# Mutating an antibody Fv against Hfq

The target was the bacterial RNA-binding protein Hfq.

Target sequence: MNKAPINLQDTFLNQVRKENMPVTIYLVNGFQLKGLVRGFDNFTVVIEFEGKQQMVYKHAISTVMPLRPINLVAASQASAEER

Starting Fv, with VH and VL each numbered sequentially: VH: EVQLVESGGGLVQPGGSLRLSCAASGFTFSDSNMNWVRQAPGKGLEWVGEIRPKVLRGTTHYAESVKGRFTISRDDSKNSLYLQMNSLKTEDTAVYYCARINAIIGISPDDPDAEDPWGQGTTVTVSS VL: DIVMTQTPLSLSVTPGQPASISCKSSQSLKMGYLDAALNWVLQKPGQSPQRLIYEASKRDSGVPDRFSGSGSGTDFTLKISRVEAEDVGVYYCMQLLPPQTFGQGTKLEIK

This is the structural model for those sequences.
């Protein structure tokens, strides 16, 4: 069981994954990846479009923009309980 | 439809300044990487620079040949792209194109945002 | 800057015959989530450039299937299986890693 402090990045990513929320991932090199977040760890995010998955390193990500606002308060509480 | 239209070209003396405009329609301009590309008479295409979307803070990048003299800006409320050219040289003589050159992955090819449109070009002539 | 080298710089082709254009980059265009950050662009006489191929091998909408792109890493090829009169113009390869650069162009003519 994880005892780490709340990580807002992981909380955000987990909430968009749970909600099956379409996102746009803006990369530092100017490319954009559109799809659904399927998983992530400390270094990577997996995004899927039309059944095809891609792994993206977090250090290459500038911004993750969900299609609609997410509830970060509820996500933060759920993430804290898991840790 | 998807369209880019340049304007503002003309004749200018070396050392002068000129401002080009590009009007966009038919796609999501505010989310687009926008570019200027030029073509000198009888020569190939040369990338001039880019400006990224506001979500990436409108960051700009320039070809070394124009860095420090040219400034790219955008006005998302007017769907407009601009190129401010200062300290012009005769080698800046070219047709200037605005273009959307995106690398969007996970987009349908039928989506207007999947197109990479180019404008018709506007001619800049720098001579004494 | 990444240097893009096209060969040949000029082609003169009989209608119905194939054509092949090579593009070589000075650095790999592979990105971890893309096989290649490379487009092919056609500029027909008197017209603005237009994209033909993106991601090295994917045809743009409305591009005939006689056009095919291939390659990865540093070596890329555009092939036209049967050249038609409407295919005349200058073909550029373009790499998309900042700062973006073009090949020198390949002029295709009908003889």
């Amino acid at each position: 069981m994880n005892k780490a402090p709340i990580n807002l990045q992981d909380t955000f990513l987990n909430q968009v994954r749970k909600e099956n929320m379409p996102v746009t991932i803006y990369l530092v090199n100017g490319f954009q990846l559109k799809g659904l977040v399927r998983g992530f760890d400390n270094f990577t995010v997996v995004i899927e479009f039309e059944g095809k998955q891609q792994m993206v390193y977090k250090h290459a990500i500038s911004t993750v923009m969900p299609l609609r606002p997410i509830n970060l308060v509820a996500a933060s509480q759920a993430s804290a309980e898991e840790r | 439809e998807v369209q880019l239209v340049e304007s503002g070209g003309g004749l200018v003396q070396p050392g002068g300044s000129l401002r080009l405009s590009c009007a966009a329609s038919g796609f999501t301009f505010s989310d687009s990487n926008m570019n200027w590309v030029r073509q000198a008479p009888g020569k190939g295409l040369e990338w001039v620079g880019e400006i990224r979307p506001k979500v990436l803070r409108g960051t700009t990048h320039y070809a070394e040949s124009v860095k420090g003299r040219f400034t790219i800006s955008r006005d998302d409320s007017k769907n407009s792209l601009y190129l401010q050219m200062n300290s012009l040289k005769t080698e800046d003589t070219a047709v200037y194109y605005c273009a959307r050159i995106n690398a969007i992955i996970g987009i349908s090819p039928d989506d207007p945002d999947a197109e990479d449109p180019w404008g018709q070009g506007t001619t800049v002539t720098v001579s004494s | 800057d990444i240097v893009m080298t096209q060969t040949p710089l000029s082609l003169s082709v009989t209608p119905g015959q194939p054509a092949s254009i090579s593009c070589k980059s000075s650095q790999s265009l592979k990105m971890g989530y893309l096989d290649a950050a490379l487009n092919w662009v056609l500029q027909k006489p008197g017209q603005s450039p237009q994209r033909l191929i993106y991601e090295a091998s994917k045809r743009d909408s409305g591009v005939p299937d006689r056009f095919s792109g291939s390659g990865s890493g540093t070596d890329f090829t555009l092939k036209i299986s049967r050249v038609e009169a409407e295919d005349v113009g200058v073909y550029y390869c373009m790499q998309l890693l900042p700062p973006q650069t073009f090949g020198q162009g390949t002029k295709l003519e009908i003889k």

Every structure here, and every gain or loss in binding, was computed rather than measured.

## VH G106N

VH G106, in CDR-H3, only grazed target K34 and F49. All told, the G106N variant was predicted to bind much more strongly, and it became the running best. The asparagine packed against both residues and hydrogen-bonded to target Q54 and the K34 backbone. Its amide, both a donor and an acceptor, probably suited these polar partners.

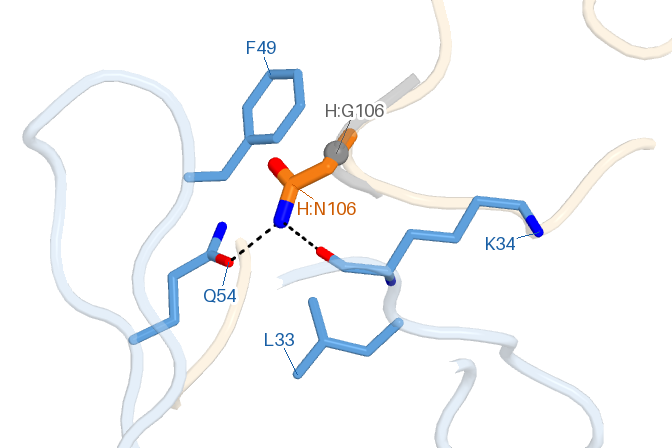
VH G106N beside target K34, F49 and Q54, with the old side chain gray, the new one orange and target residues blue. In every panel, a dashed line is a polar contact in that particular model; only those that persist from model to model count as bonds in the text.

## VH V55P and VL G32T

VH V55, in CDR-H2, rested against target Y26, T63 and M65, while VL G32, in CDR-L1, had no lasting contact. The mutations left the Fv a stronger predicted binder, and both were kept. Proline retained target Y26 and M65 and made a backbone hydrogen bond to T63. Threonine met target M55 and Y57 and hydrogen-bonded to the M55 backbone. Either loop stiffening or the added contacts could have helped.

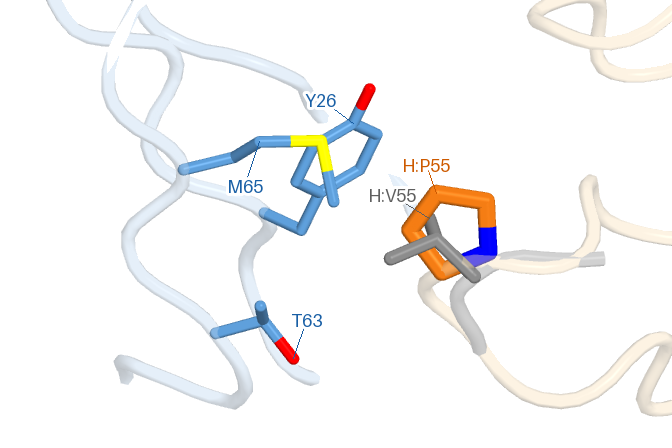
VH V55P with target Y26, T63 and M65.

## VH N102L and VL T32L

VH N102, in CDR-H3, had no stable partner, whereas VL T32 held target M55 and Y57. Swapping in two leucines left a far weaker modelled binder than the running best. VH L102 merely brushed target F31, and VL L32 lost the threonine's contacts, plausibly because leucine is larger and lacks a hydroxyl.

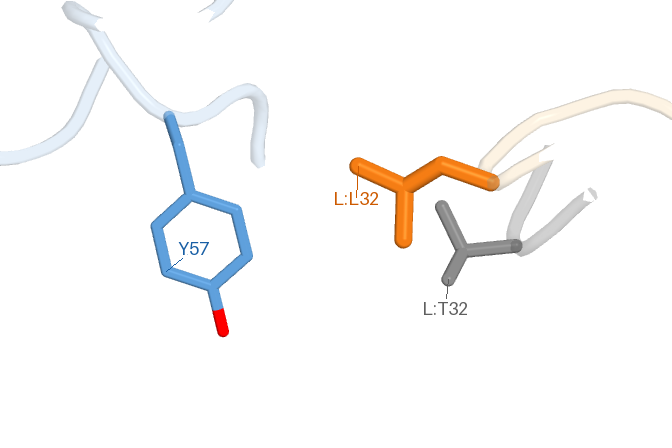
VL T32L near target Y57, with the old binder laid onto the new pose.

## VH I105S and VL L34Y

VH I105 lay against target F31 and L33 and paired backbones with Q32 and K34. VL L34 also touched target F31. This variant showed poorer predicted binding. Tyrosine still reached that ring, while serine kept the backbone pairing but lost the packing, suggesting that the site needed a nonpolar side chain.

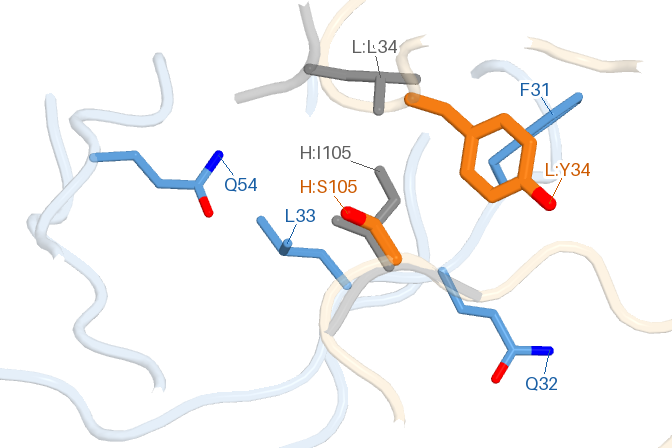
VH I105S and VL L34Y with target F31, Q32 and L33.

## VH P55F and VH I104N

VH P55 contacted target Y26, T63 and M65, and VH I104 lay along target Q32 and K34. The computed effect on binding was strongly unfavorable. Phenylalanine kept the packing but lost the hydrogen bond to target T63, and asparagine no longer reached target K34. Either loss could have mattered.

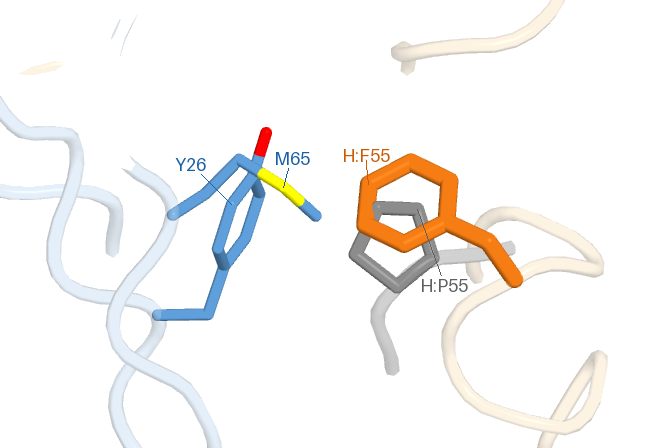
VH P55F with target Y26 and M65.

## VH L56Q and VL T32V

VH L56 touched target Y26 and G30, and VL T32 engaged target M55 and Y57. The model suggested that these mutations lowered affinity. Glutamine traded target G30 for a hydrogen bond to the L27 backbone. Valine, shaped like threonine, kept target Y57 but lost M55, hinting that the hydroxyl mattered, although the paired change could not establish this.

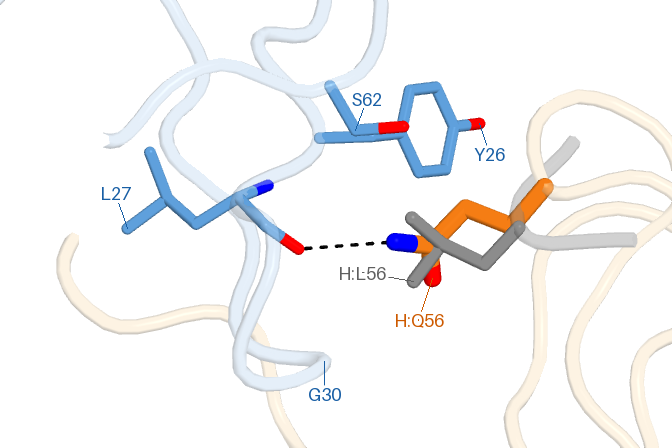
VH L56Q with target Y26, L27 and G30.

## VH I105T and VL L97Y

VH I105 covered target F31 and L33, while VL L97, in CDR-L3, skimmed target N29 and F31. Overall, the variant was predicted to bind much more weakly. Threonine kept its backbone bonds and target L33 but lost F31, and tyrosine only grazed target N29. Reduced hydrophobic packing was again a possible cause.

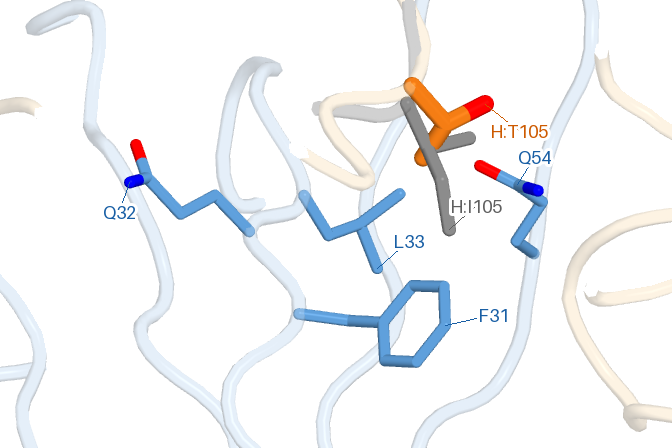
VH I105T with target F31, Q32 and L33.

## VH N106D

VH N106 bridged target Q54 and the K34 backbone. N106D left the Fv a far weaker predicted binder. Aspartate retained only the bond to target Q54, and neighboring VH I105 lost its backbone bond to target K34. A carboxylate cannot donate a hydrogen bond to a backbone carbonyl, which probably explained the cost of such a small change.

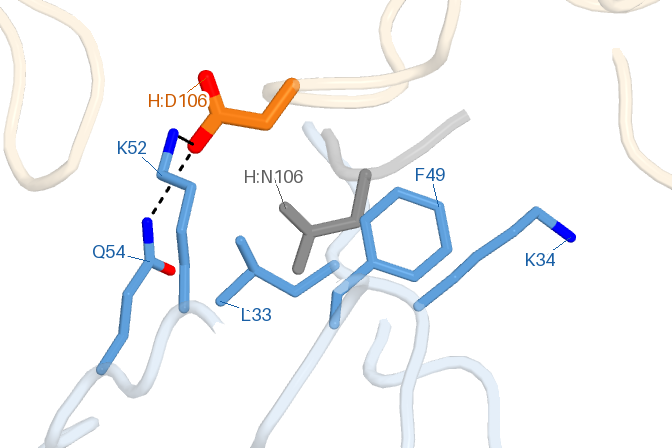
VH N106D with target K34, F49 and Q54.

## VL Y33G

VL Y33 nestled among target L27, F31, L33 and V56, hydrogen-bonding to N29 and, through its backbone, to Q54. Swapping in glycine weakened modelled binding. Only a glancing contact with target Q54 remained, and VL T32 lost target M55. The ring seemed both to cover a hydrophobic patch and to steady its loop.

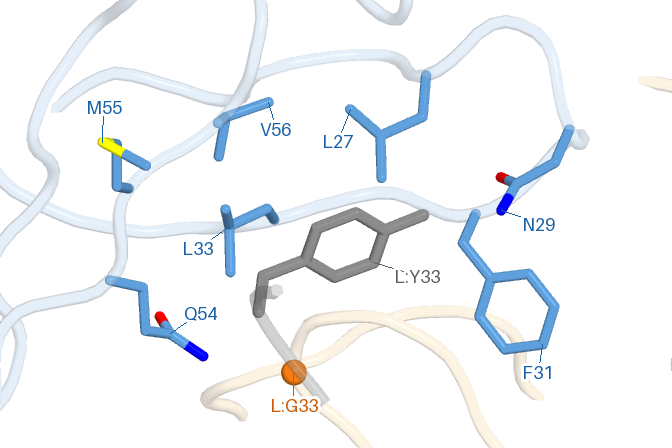
VL Y33G with target L27, N29, F31, L33, Q54 and V56.

## VH N106Y

Besides making its two hydrogen bonds, VH N106 leaned on target K34 and F49. The N106Y variant showed much poorer predicted binding. Tyrosine packed against target L33, F49 and Q54 and still bonded to Q54, but lost K34. Aromatic bulk apparently could not replace the bond to the target backbone.

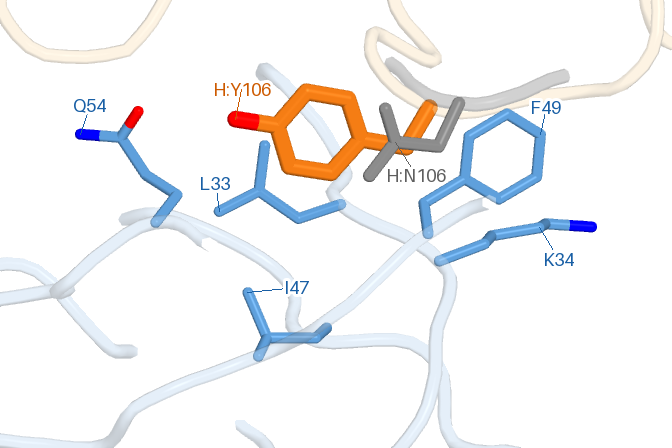
VH N106Y with target L33, K34, F49 and Q54.

## VH R52T and VH A103K

VH R52, in CDR-H2, bonded to the backbones of target V28 and N29 and touched N29 and G30. VH A103, in CDR-H3, touched target F31 and paired backbones with Q32. The computed effect on binding was favorable, and both mutations joined the running best.

Threonine made no lasting contact. Lysine kept alanine's contacts, reached target G30 and bonded to the N29 backbone. Its long, amine-tipped chain may have taken over part of arginine's role, though neither mutation was tried alone.

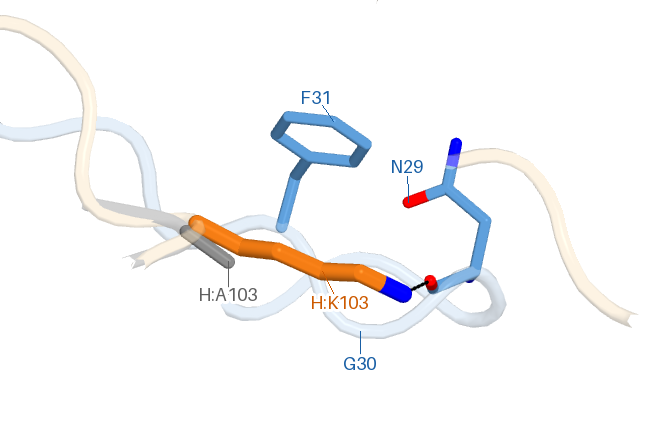
VH A103K with target N29, G30 and F31.

## VH N33D and VH L56F

VH N33, in CDR-H1, hydrogen-bonded to the target G30 backbone, and VH L56 sat against target Y26 and G30. The model put affinity below that of the new running best. Phenylalanine added target L27, but aspartate disengaged, and VH P55 and VH K103 each lost a hydrogen bond. Those losses may have outweighed the extra packing.

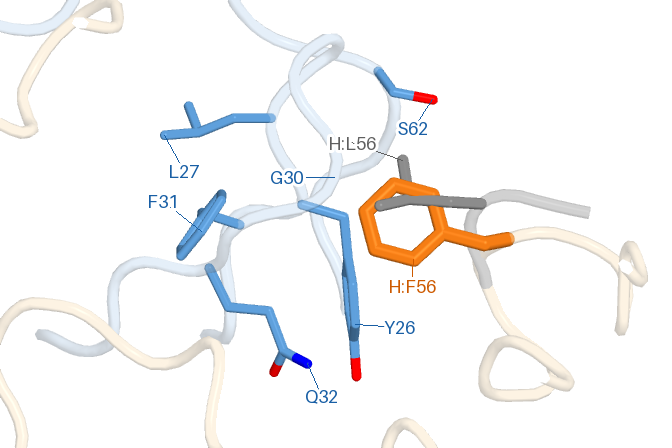
VH L56F with target Y26, L27 and G30.

## VH I105L and VL L96W

VH I105 and VL L96, in CDR-L3, both pressed against target F31. Taken together, the mutations gave a variant expected to bind far more weakly. Both replacements still touched that ring, but leucine lost the backbone bond to target K34, and bonds from VH N33 and VH K103 to target G30 and N29 disappeared. Altered branching or tryptophan's bulk may have shifted the fit.

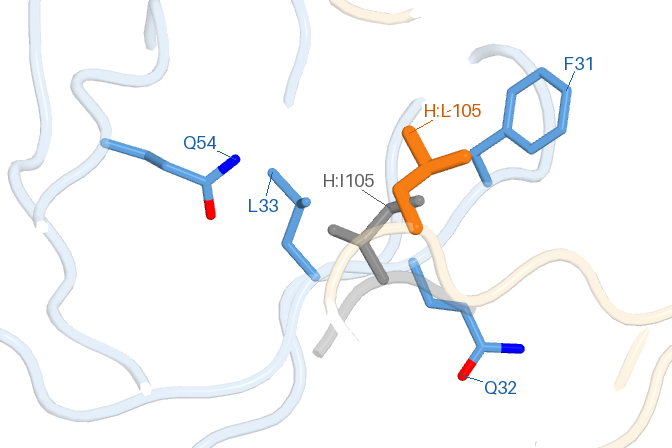
VH I105L with target F31, Q32 and L33.

## VH D31S and VL Y33A

VH D31, in CDR-H1, touched and hydrogen-bonded to target Y26, while VL Y33 covered the patch around target L33. The pair left the Fv a weaker modelled binder. Serine kept only a backbone bond to target Q32, and alanine kept only target L33 and a backbone bond to Q54. Both side chains were probably too short to reach their other partners.

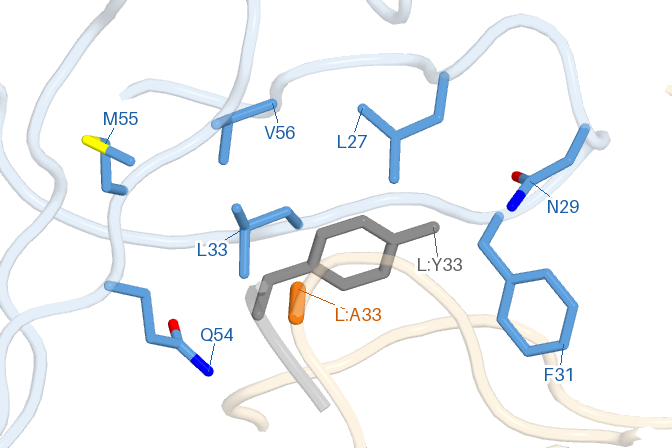
VL Y33A with target L27, N29, F31, L33, Q54 and V56.

## VH N33H and VH K103N

VH N33 and VH K103 bonded to the target backbone at G30 and N29, respectively. Swapping in histidine and asparagine left a much weaker predicted binder. Both now bonded to target G30, the lysine's bond to N29 was gone, and VH D31 lost target Y26. The lysine's reach may have been missed, or histidine may have crowded the site.

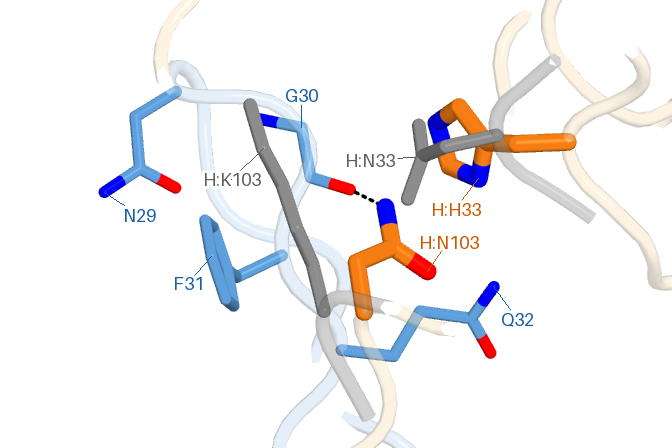
VH K103N and VH N33H with target N29, G30, F31 and Q32.

## VH N106V

VH N106 still contacted target K34, F49 and Q54. The N106V variant showed far poorer predicted binding. The complex could not be modelled reliably, so no contacts explained the result, although valine's lack of an amide fitted the pattern at this position.

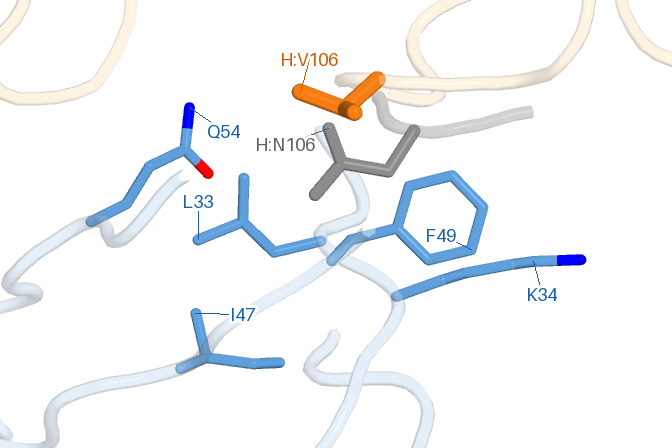
VH N106V with target K34, F49 and Q54.

## The combined mutations

The overall best design carried VH R52T, V55P, A103K and G106N together with VL G32T. It was predicted to bind far better than the start, through a confidently modelled interface.

Final sequence: VH: EVQLVESGGGLVQPGGSLRLSCAASGFTFSDSNMNWVRQAPGKGLEWVGEITPKPLRGTTHYAESVKGRFTISRDDSKNSLYLQMNSLKTEDTAVYYCARINKIINISPDDPDAEDPWGQGTTVTVSS VL: DIVMTQTPLSLSVTPGQPASISCKSSQSLKMTYLDAALNWVLQKPGQSPQRLIYEASKRDSGVPDRFSGSGSGTDFTLKISRVEAEDVGVYYCMQLLPPQTFGQGTKLEIK

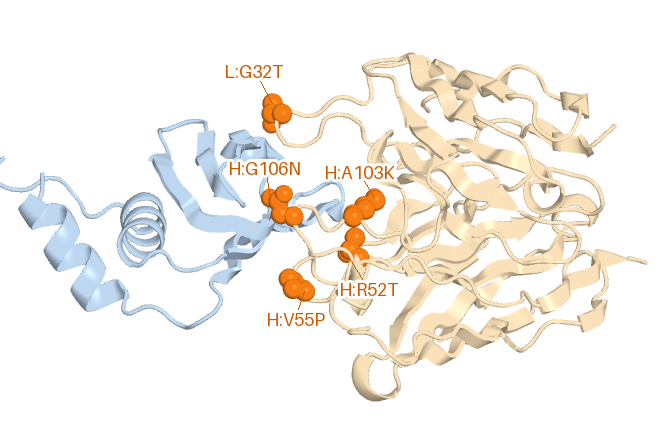
The final complex, with Hfq pale blue, the Fv pale orange and side chains that differ from the start as orange spheres.

## What Hfq wants from a binder

The predictions favored a CDR-H3 that paired its backbone with the target strand at Q32 and K34. The clearest preference was for asparagine at VH 106, bridging target Q54 and the K34 backbone. Glycine, aspartate, tyrosine and valine all fared far worse. Tyrosine was favored at VL 33, covering target L27, F31, L33 and V56 while bonding to N29.

The other preferences came from paired mutations and were less certain. In CDR-H3, the predictions favored isoleucines at VH 104 and 105 for nonpolar packing, and lysine at VH 103, alongside VH T52, to reach target N29. Around that core they favored VH P55 and VH L56 against target Y26, hydrogen-bonding side chains in VH D31, VH N33 and VL T32, and leucines at VL 34 and 96 against target F31.

The changes to avoid, by these predictions, were removing hydrogen-bond donors aimed at the target backbone without replacing them, shrinking the side chains over target F31 and L33, and adding aromatic bulk, which appeared only in variants modelled to bind more weakly.